User: The target is a probable deoxycytidylate deaminase from Diabrotica: MAGRRDYLTTEAFFMEIAKLAAQRSKDPVTQVGACIVKDNKHVVGIGYNHMPNDSDEFSWENTEGNKHDNKHIYVIHAEKCAILNKTADINGCTIYVTLFPCNECAKDVIEAGIKEVVYLSDKYAKKQSTIQAKKMFDKVGVFYREYGLKQEPAVKEESGTKKRKLGRVTQVGTVFFYNKYLKIYRY
The starting design is a 67-residue minibinder: NELTREERFARAKNEILEDLLVGRGGEATAEELRDYGKRIDEIAEKFGIDPIELLEAFANGWLDFNQ

Predicted structure:
Amino acid sequence: MAGRRDYLTTEAFFMEIAKLAAQRSKDPVTQVGACIVKDNKHVVGIGYNHMPNDSDEFSWENTEGNKHDNKHIYVIHAEKCAILNKTADINGCTIYVTLFPCNECAKDVIEAGIKEVVYLSDKYAKKQSTIQAKKMFDKVGVFYREYGLKQEPAVKEESGTKKRKLGRVTQVGTVFFYNKYLKIYRY
Amino acid sequence: NELTREERFARAKNEILEDLLVGRGGEATAEELRDYGKRIDEIAEKFGIDPIELLEAFANGWLDFNQ
Repeated sequence: MAGRRDYLTTEAFFMEIAKLAAQRSKDPVTQVGACIVKDNKHVVGIGYNHMPNDSDEFSWENTEGNKHDNKHIYVIHAEKCAILNKTADINGCTIYVTLFPCNECAKDVIEAGIKEVVYLSDKYAKKQSTIQAKKMFDKVGVFYREYGLKQEPAVKEESGTKKRKLGRVTQVGTVFFYNKYLKIYRY
Repeated sequence: NELTREERFARAKNEILEDLLVGRGGEATAEELRDYGKRIDEIAEKFGIDPIELLEAFANGWLDFNQ
């Protein structure tokens, strides 16, 4: 049943939320997003890389032409943003990131008590800051894995068959979902 | 009187979750999520709400809906 519909597992959904967060970044080169998840059930923090207060007053220049006025001095990384934005206790949580954390963010991740990092890309895997981040995670027992290596049994992936039905807006399906959400979000 | 921040957030949350319920019966593709992302930005601006807060409310509403 190949090619019928592309729908998301729970883990894929979390990574897509991180990607949506990344779209808010004004960085012209590298947009990064992060999504902190508790118990594989609840999003409890979202962040993206940005200048303080998302101000346009800071340069995104990343060359070393001016070591005292470049983006690395000012930028808040997506992981730190997500941790600062937490809406619940994040000890023991998983963070989904679109780019592997640098060594500075690895310290933030560790100190927040996050126990697992799921990354979409380690594009800069050979950079010293990424190597150092992995070393820190290894030393303290934070797991990190590339997105897609841990399979979620949300749907029988090999079959491609969906129990949920044949994607039609119907009175029955709509009524079911409305009642659930009206009860929860009537307020 | 003007709406409080709490009242604006509740209305924004209801609006984005109502769009979710009218849509595809709770499933989302990556393309559908990008469309919701645009809708989140519109609703956040309409009610003067931080779009990241609204994105989190949307995500948790989706997760609750599909469990």
How does it sit?

Expert: All structures and binding effects here are model predictions, and experiments might show otherwise. The binder's third helix lies across target Phe13, Ile17, Leu20, Val43 and Ile46. From its second helix, Leu33 reaches the same surface and Asp41 forms a salt bridge with target Arg24. A binder loop runs beside target Asp6 and Leu8.

User: The first mutant changes binder glutamate 6 to arginine and leucine 33 to asparagine. Glu6 has no stable contact, while Leu33 rests against target Leu8, Phe13 and Glu16. True or false: this would boost affinity.

Expert: False; predicted affinity goes down. The binder shifts, Arg6 makes no lasting contact, and Asn33 only grazes target Leu20. A smaller, polar side chain probably covers this greasy patch poorly.

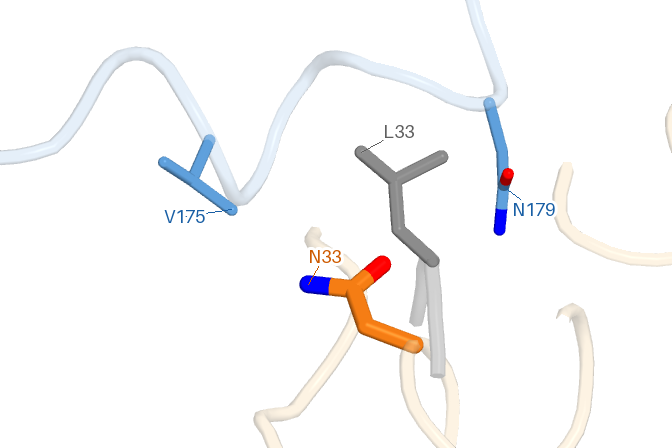
Leucine 33 to asparagine, overlaid on the new pose near target Val175 and Asn179, with the old side chain gray, the new orange and target residues blue. In every panel, a dashed line is a polar contact in that particular model; some don't hold up in repeat predictions, and the text doesn't count them.

User: Leu55 touches target Ile17, Leu20, Ala21 and Ile46. Glu56 touches target Val43, Val44, Ile46 and Thr87, hydrogen-bonding to the last. Do leucine 55 to phenylalanine and glutamate 56 to arginine reduce the binder's hold?

Expert: Yes, the modelled hold is reduced. Phe55 keeps the same partners in a shifted pose, but Arg56 loses Ile46 and the hydrogen bond. Either the bulkier ring or the reversed charge could be responsible.

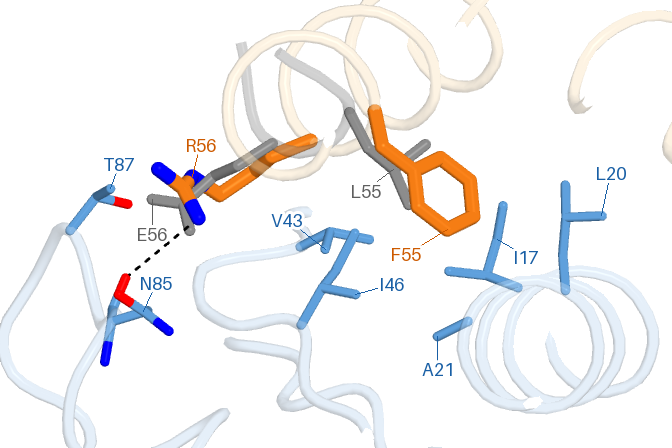
Leucine 55 to phenylalanine and glutamate 56 to arginine among target Ile17, Leu20, Val43, Ile46 and Thr87.

User: Ala30 brushes target Leu8 and Glu16. What happens with alanine 30 to lysine, plus glutamate 56 to glutamine at that Thr87 contact?

Expert: Predicted binding stays about level. The pose moves and Lys30 finds no regular partner. Gln56 hydrogen-bonds to target Thr87 and the Val43 backbone, suggesting that position 56 needs no negative charge.

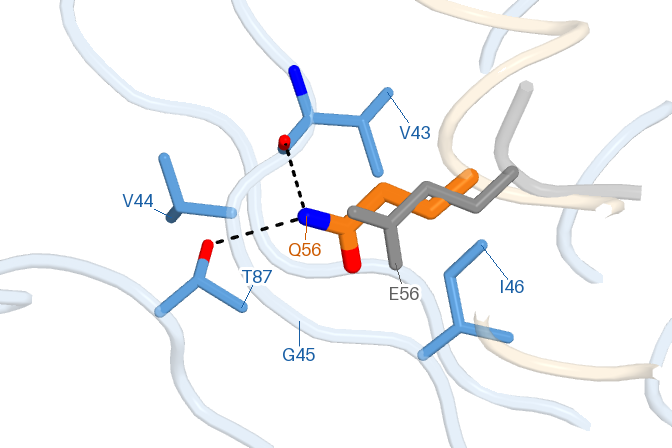
Glutamate 56 to glutamine beside target Val43, Val44, Ile46 and Thr87.

User: Leu21 leans on target Tyr178 and Tyr181, and Asn60 touches target Val43 and hydrogen-bonds to its backbone. Does a mutant with leucine 21 to tryptophan and asparagine 60 to aspartate lose affinity?

Expert: Yes, a large loss is predicted, and no reliable pose emerges. Aspartate lacks asparagine's hydrogen-bond donor, which may matter, though the bulky tryptophan could also contribute.

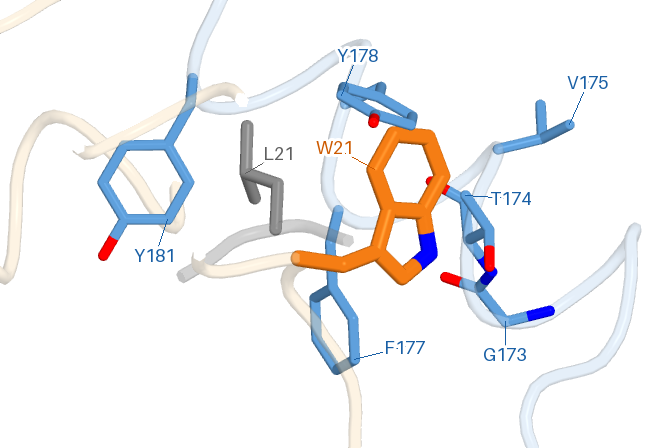
Leucine 21 to tryptophan, overlaid on the earlier pose near target Phe177, Tyr178 and Tyr181.

User: Leu17 has no consistent contact, and Glu56 still lies against the target's Val43 strand. Are leucine 17 to phenylalanine and glutamate 56 to tyrosine expected to increase affinity?

Expert: No; little change is expected. The binder repositions, with Phe17 still unengaged. Tyr56 covers target Val43 through Ile46 and Thr87, and hydrogen-bonds to the backbones of Ile46 and Asn85. There seems to be room for a ring, without evident benefit.

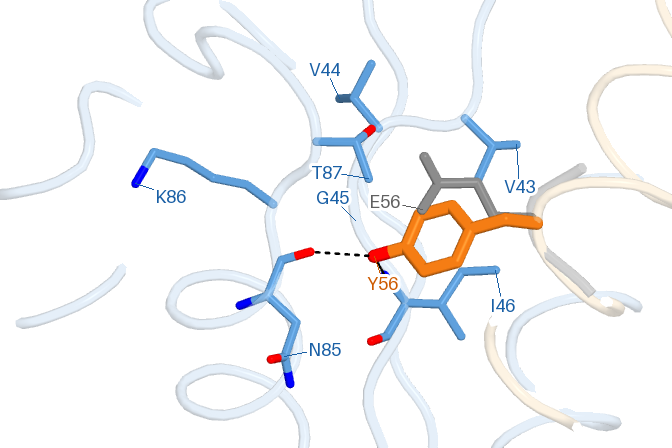
Glutamate 56 to tyrosine beside target Val43, Ile46, Asn85 and Thr87.

User: Might leucine 20 to phenylalanine with asparagine 60 to valine bind more poorly? Binder Leu20 has no fixed partner, while Asn60 bonds to the target's Val43 backbone.

Expert: Yes, far poorer binding is expected, with no trustworthy pose. Valine, like aspartate, cannot donate a side-chain hydrogen bond. That points to Asn60's amide, although neither mutant changes it alone.

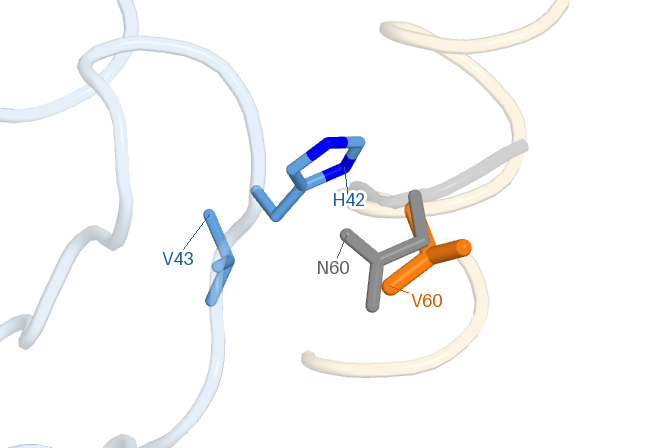
Asparagine 60 to valine near target His42 and Val43.

User: Neither Glu6 nor Asn14 holds a contact. True or false: glutamate 6 to arginine with asparagine 14 to valine would boost affinity.

Expert: False; computed affinity stays about level. In an altered pose, Val14 meets target Tyr185 and binder Leu17 meets target Phe177 and Tyr181, apparently adding little. Arg6 remains unengaged and seems tolerated, which implicates Asn33 in the first mutant.

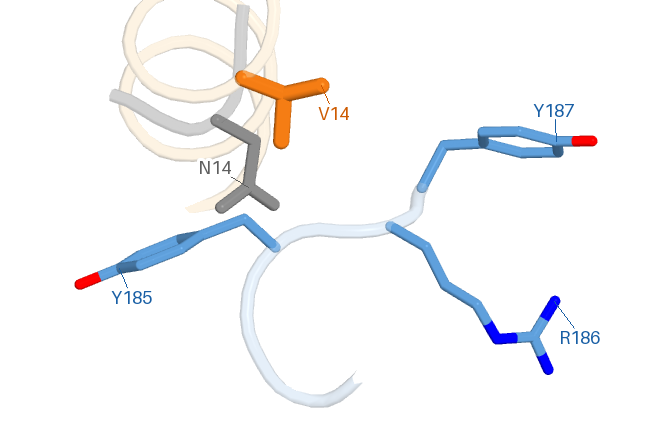
Asparagine 14 to valine near target Tyr185, Arg186 and Tyr187.

User: Gly26 skims target Phe177, and Ala59 nestles against target Phe13, Ile17 and Val43. Do glycine 26 to aspartate and alanine 59 to glycine weaken the hold?

Expert: Yes, the predicted hold is much weaker. The binder moves, Asp26 has no lasting contact, and Gly59 scarcely reaches target Phe13 and Ile17. Losing the methyl probably leaves a gap and loosens the helix, though replacing the loop glycine may also cost something.

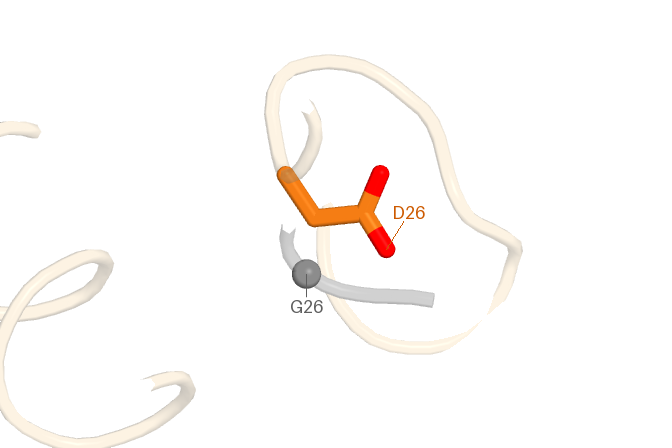
Glycine 26 to aspartate, overlaid on the new pose, with no target residue close enough to draw.

User: What happens with alanine 59 to glutamate in that same hydrophobic spot, plus phenylalanine 65 to tryptophan, where Phe65 has no regular contact?

Expert: Predicted binding deteriorates sharply, and the complex cannot be placed with confidence. A larger, charged residue probably fits badly against target Phe13, Ile17 and Val43, but Trp65's share is unknown.

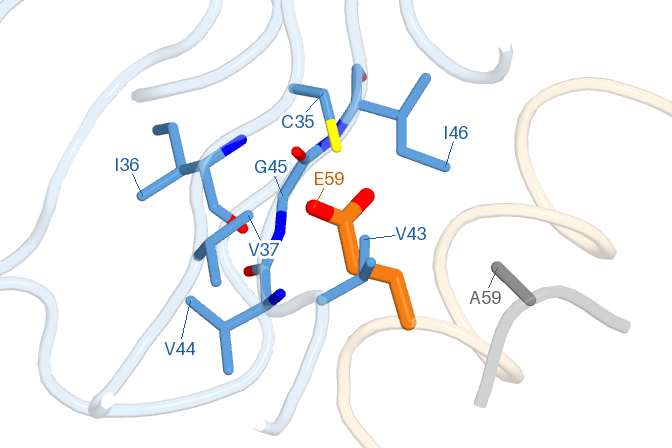
Alanine 59 to glutamate, overlaid on the earlier pose near target Val43, Val44 and Ile46.

User: Leu21 contacts target Tyr178 and Tyr181, and Glu56 bonds to target Thr87. Does a mutant with leucine 21 to arginine and glutamate 56 to methionine lose affinity?

Expert: No, it is predicted to gain affinity, and it becomes the working design. The pose shifts and Arg21 leaves the tyrosines. Met56 lies on target Val44, Gly45, Ile46 and Thr87 without the hydrogen bond. A flexible, nonpolar chain may suit this strand better than the charged or polar ones tried, though Arg21 could share the credit.

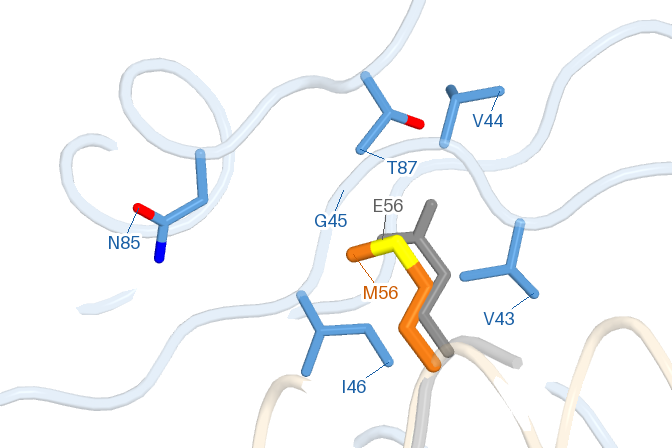
Glutamate 56 to methionine beside target Val44, Gly45, Ile46 and Thr87.

User: In this working design, Asn14 is unengaged and Ala28 lightly touches target Asp6, Tyr7, Leu8 and Asn179. Are asparagine 14 to glutamine and alanine 28 to leucine expected to increase affinity?

Expert: Yes, an increase is expected, and both carry forward. Gln14 has no stable contact, while Leu28 forms a backbone-to-backbone hydrogen bond with target Leu8. As the pose adjusts, binder Glu27 meets target Tyr7 and Glu32 forms a salt bridge with target Arg5, although Phe58 leaves target Ile17. The loop may be better seated, but neither substitution is tested alone.

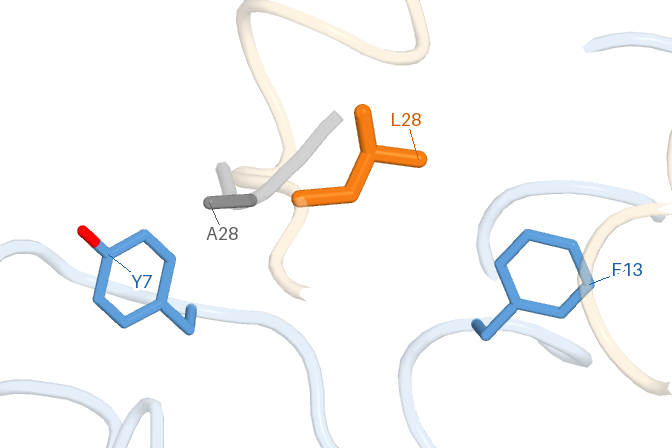
Alanine 28 to leucine, overlaid on the new pose near target Tyr7 and Phe13.

User: Ala30 now touches target Glu16, and Leu63 touches target Phe13 and Phe14. Might alanine 30 to isoleucine with leucine 63 to glutamine bind more poorly?

Expert: Yes, poorer binding is expected. Ile30 adds target Leu8 and Gln63 adds target Lys41, but the binder shifts, losing Glu32's salt bridge and Phe58's contact with target Phe13. Polar glutamine may suit the aromatic rings less well, or isoleucine may displace the helix.

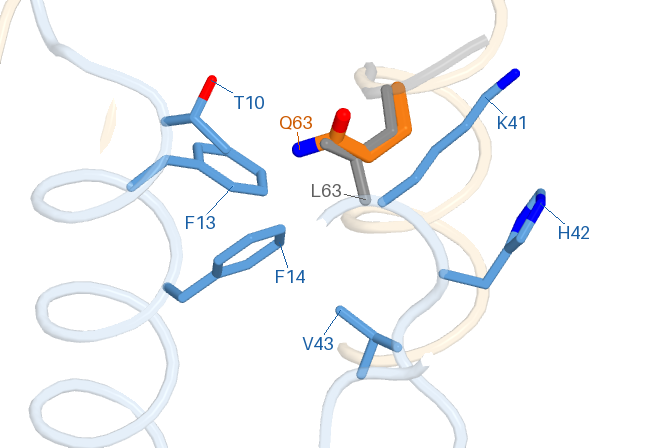
Leucine 63 to glutamine near target Phe13, Phe14 and Lys41.

User: Lys13 has no steady partner, and Glu27 rests on target Tyr7. True or false: lysine 13 to glutamate with glutamate 27 to glutamine would boost affinity.

Expert: False; modelled affinity stays about level. Despite a shift, Glu13 stays unengaged and Gln27 keeps Tyr7, so that contact seems not to need a charge.

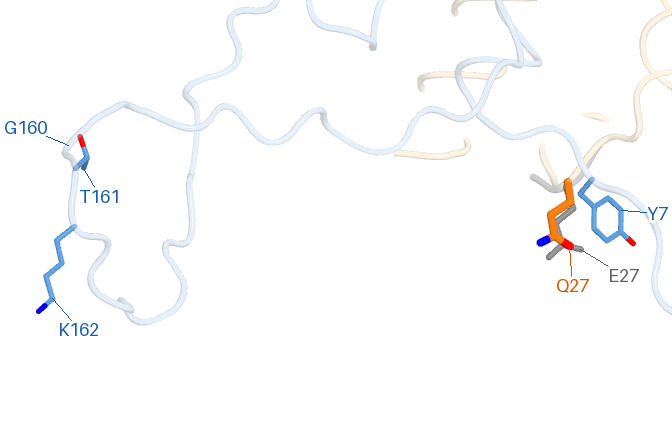
Glutamate 27 to glutamine near target Tyr7, Thr161 and Lys162.

User: Do lysine 13 to glutamate and aspartate 64 to glutamate reduce the hold? Neither original residue has a lasting contact.

Expert: No, the predicted hold is essentially unaffected, and neither new residue engages. Binder Glu32 trades target Arg5 for Arg4, and Arg34 loses its salt bridge with target Glu16, suggesting these particular pairings are dispensable.

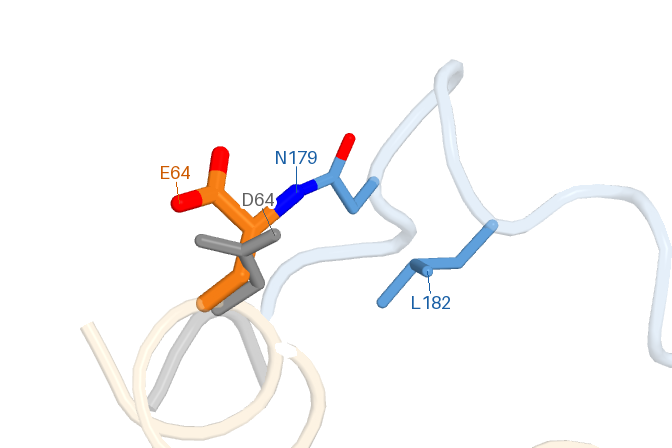
Aspartate 64 to glutamate, overlaid on the new pose near target Asn179 and Leu182.

User: In the working design, Glu27 touches target Tyr7 and Arg34 pairs with target Glu16. What happens with glutamate 27 to tyrosine and arginine 34 to glutamine?

Expert: Predicted binding stays about level. The pose changes, Tyr27 keeps Tyr7, and Gln34 hydrogen-bonds to target Gln23, perhaps offsetting the lost salt bridge.

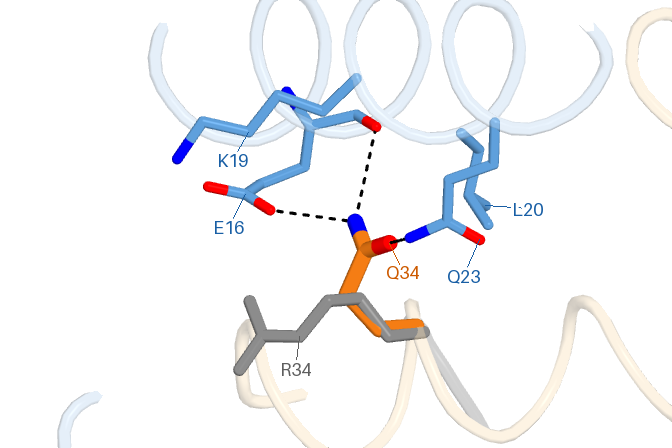
Arginine 34 to glutamine, overlaid on the new pose near target Glu16, Leu20 and Gln23.

User: Which design comes out best overall?

Expert: The working design, carrying Gln14, Arg21, Leu28 and Met56, has a confidently modelled interface and is predicted to bind far better than the start: NELTREERFARAKQEILEDLRVGRGGELTAEELRDYGKRIDEIAEKFGIDPIELLMAFANGWLDFNQ

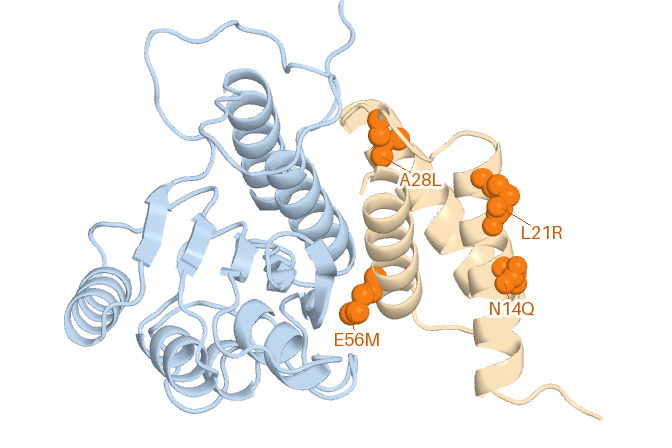
The final complex, with the target pale blue, the binder pale orange and side chains differing from the start as orange spheres.

User: What does this target want from a binder?

Expert: The predictions favor nonpolar cover for target Leu8, Phe13, Phe14, Ile17, Leu20 and Ile46, shared among binder Leu33, Ile52, Leu55, Trp62 and Leu63. They favor small Ala59 against target Phe13, Ile17 and Val43, Asn60's amide at the Val43 backbone, and methionine at 56 near target Ile46 and Thr87. Binder Leu28's backbone bond to target Leu8 and Asp41's salt bridge to target Arg24 frame this core, though Asp41 is untested. Binder positions 13, 27, 34 and 64 appear tolerant.

Because substitutions come in pairs, the warnings are inferences. The predictions argue against polar residues at binder positions 33 and 63, glycine or glutamate at 59, losing the amide at 60, and combining Phe55 with Arg56.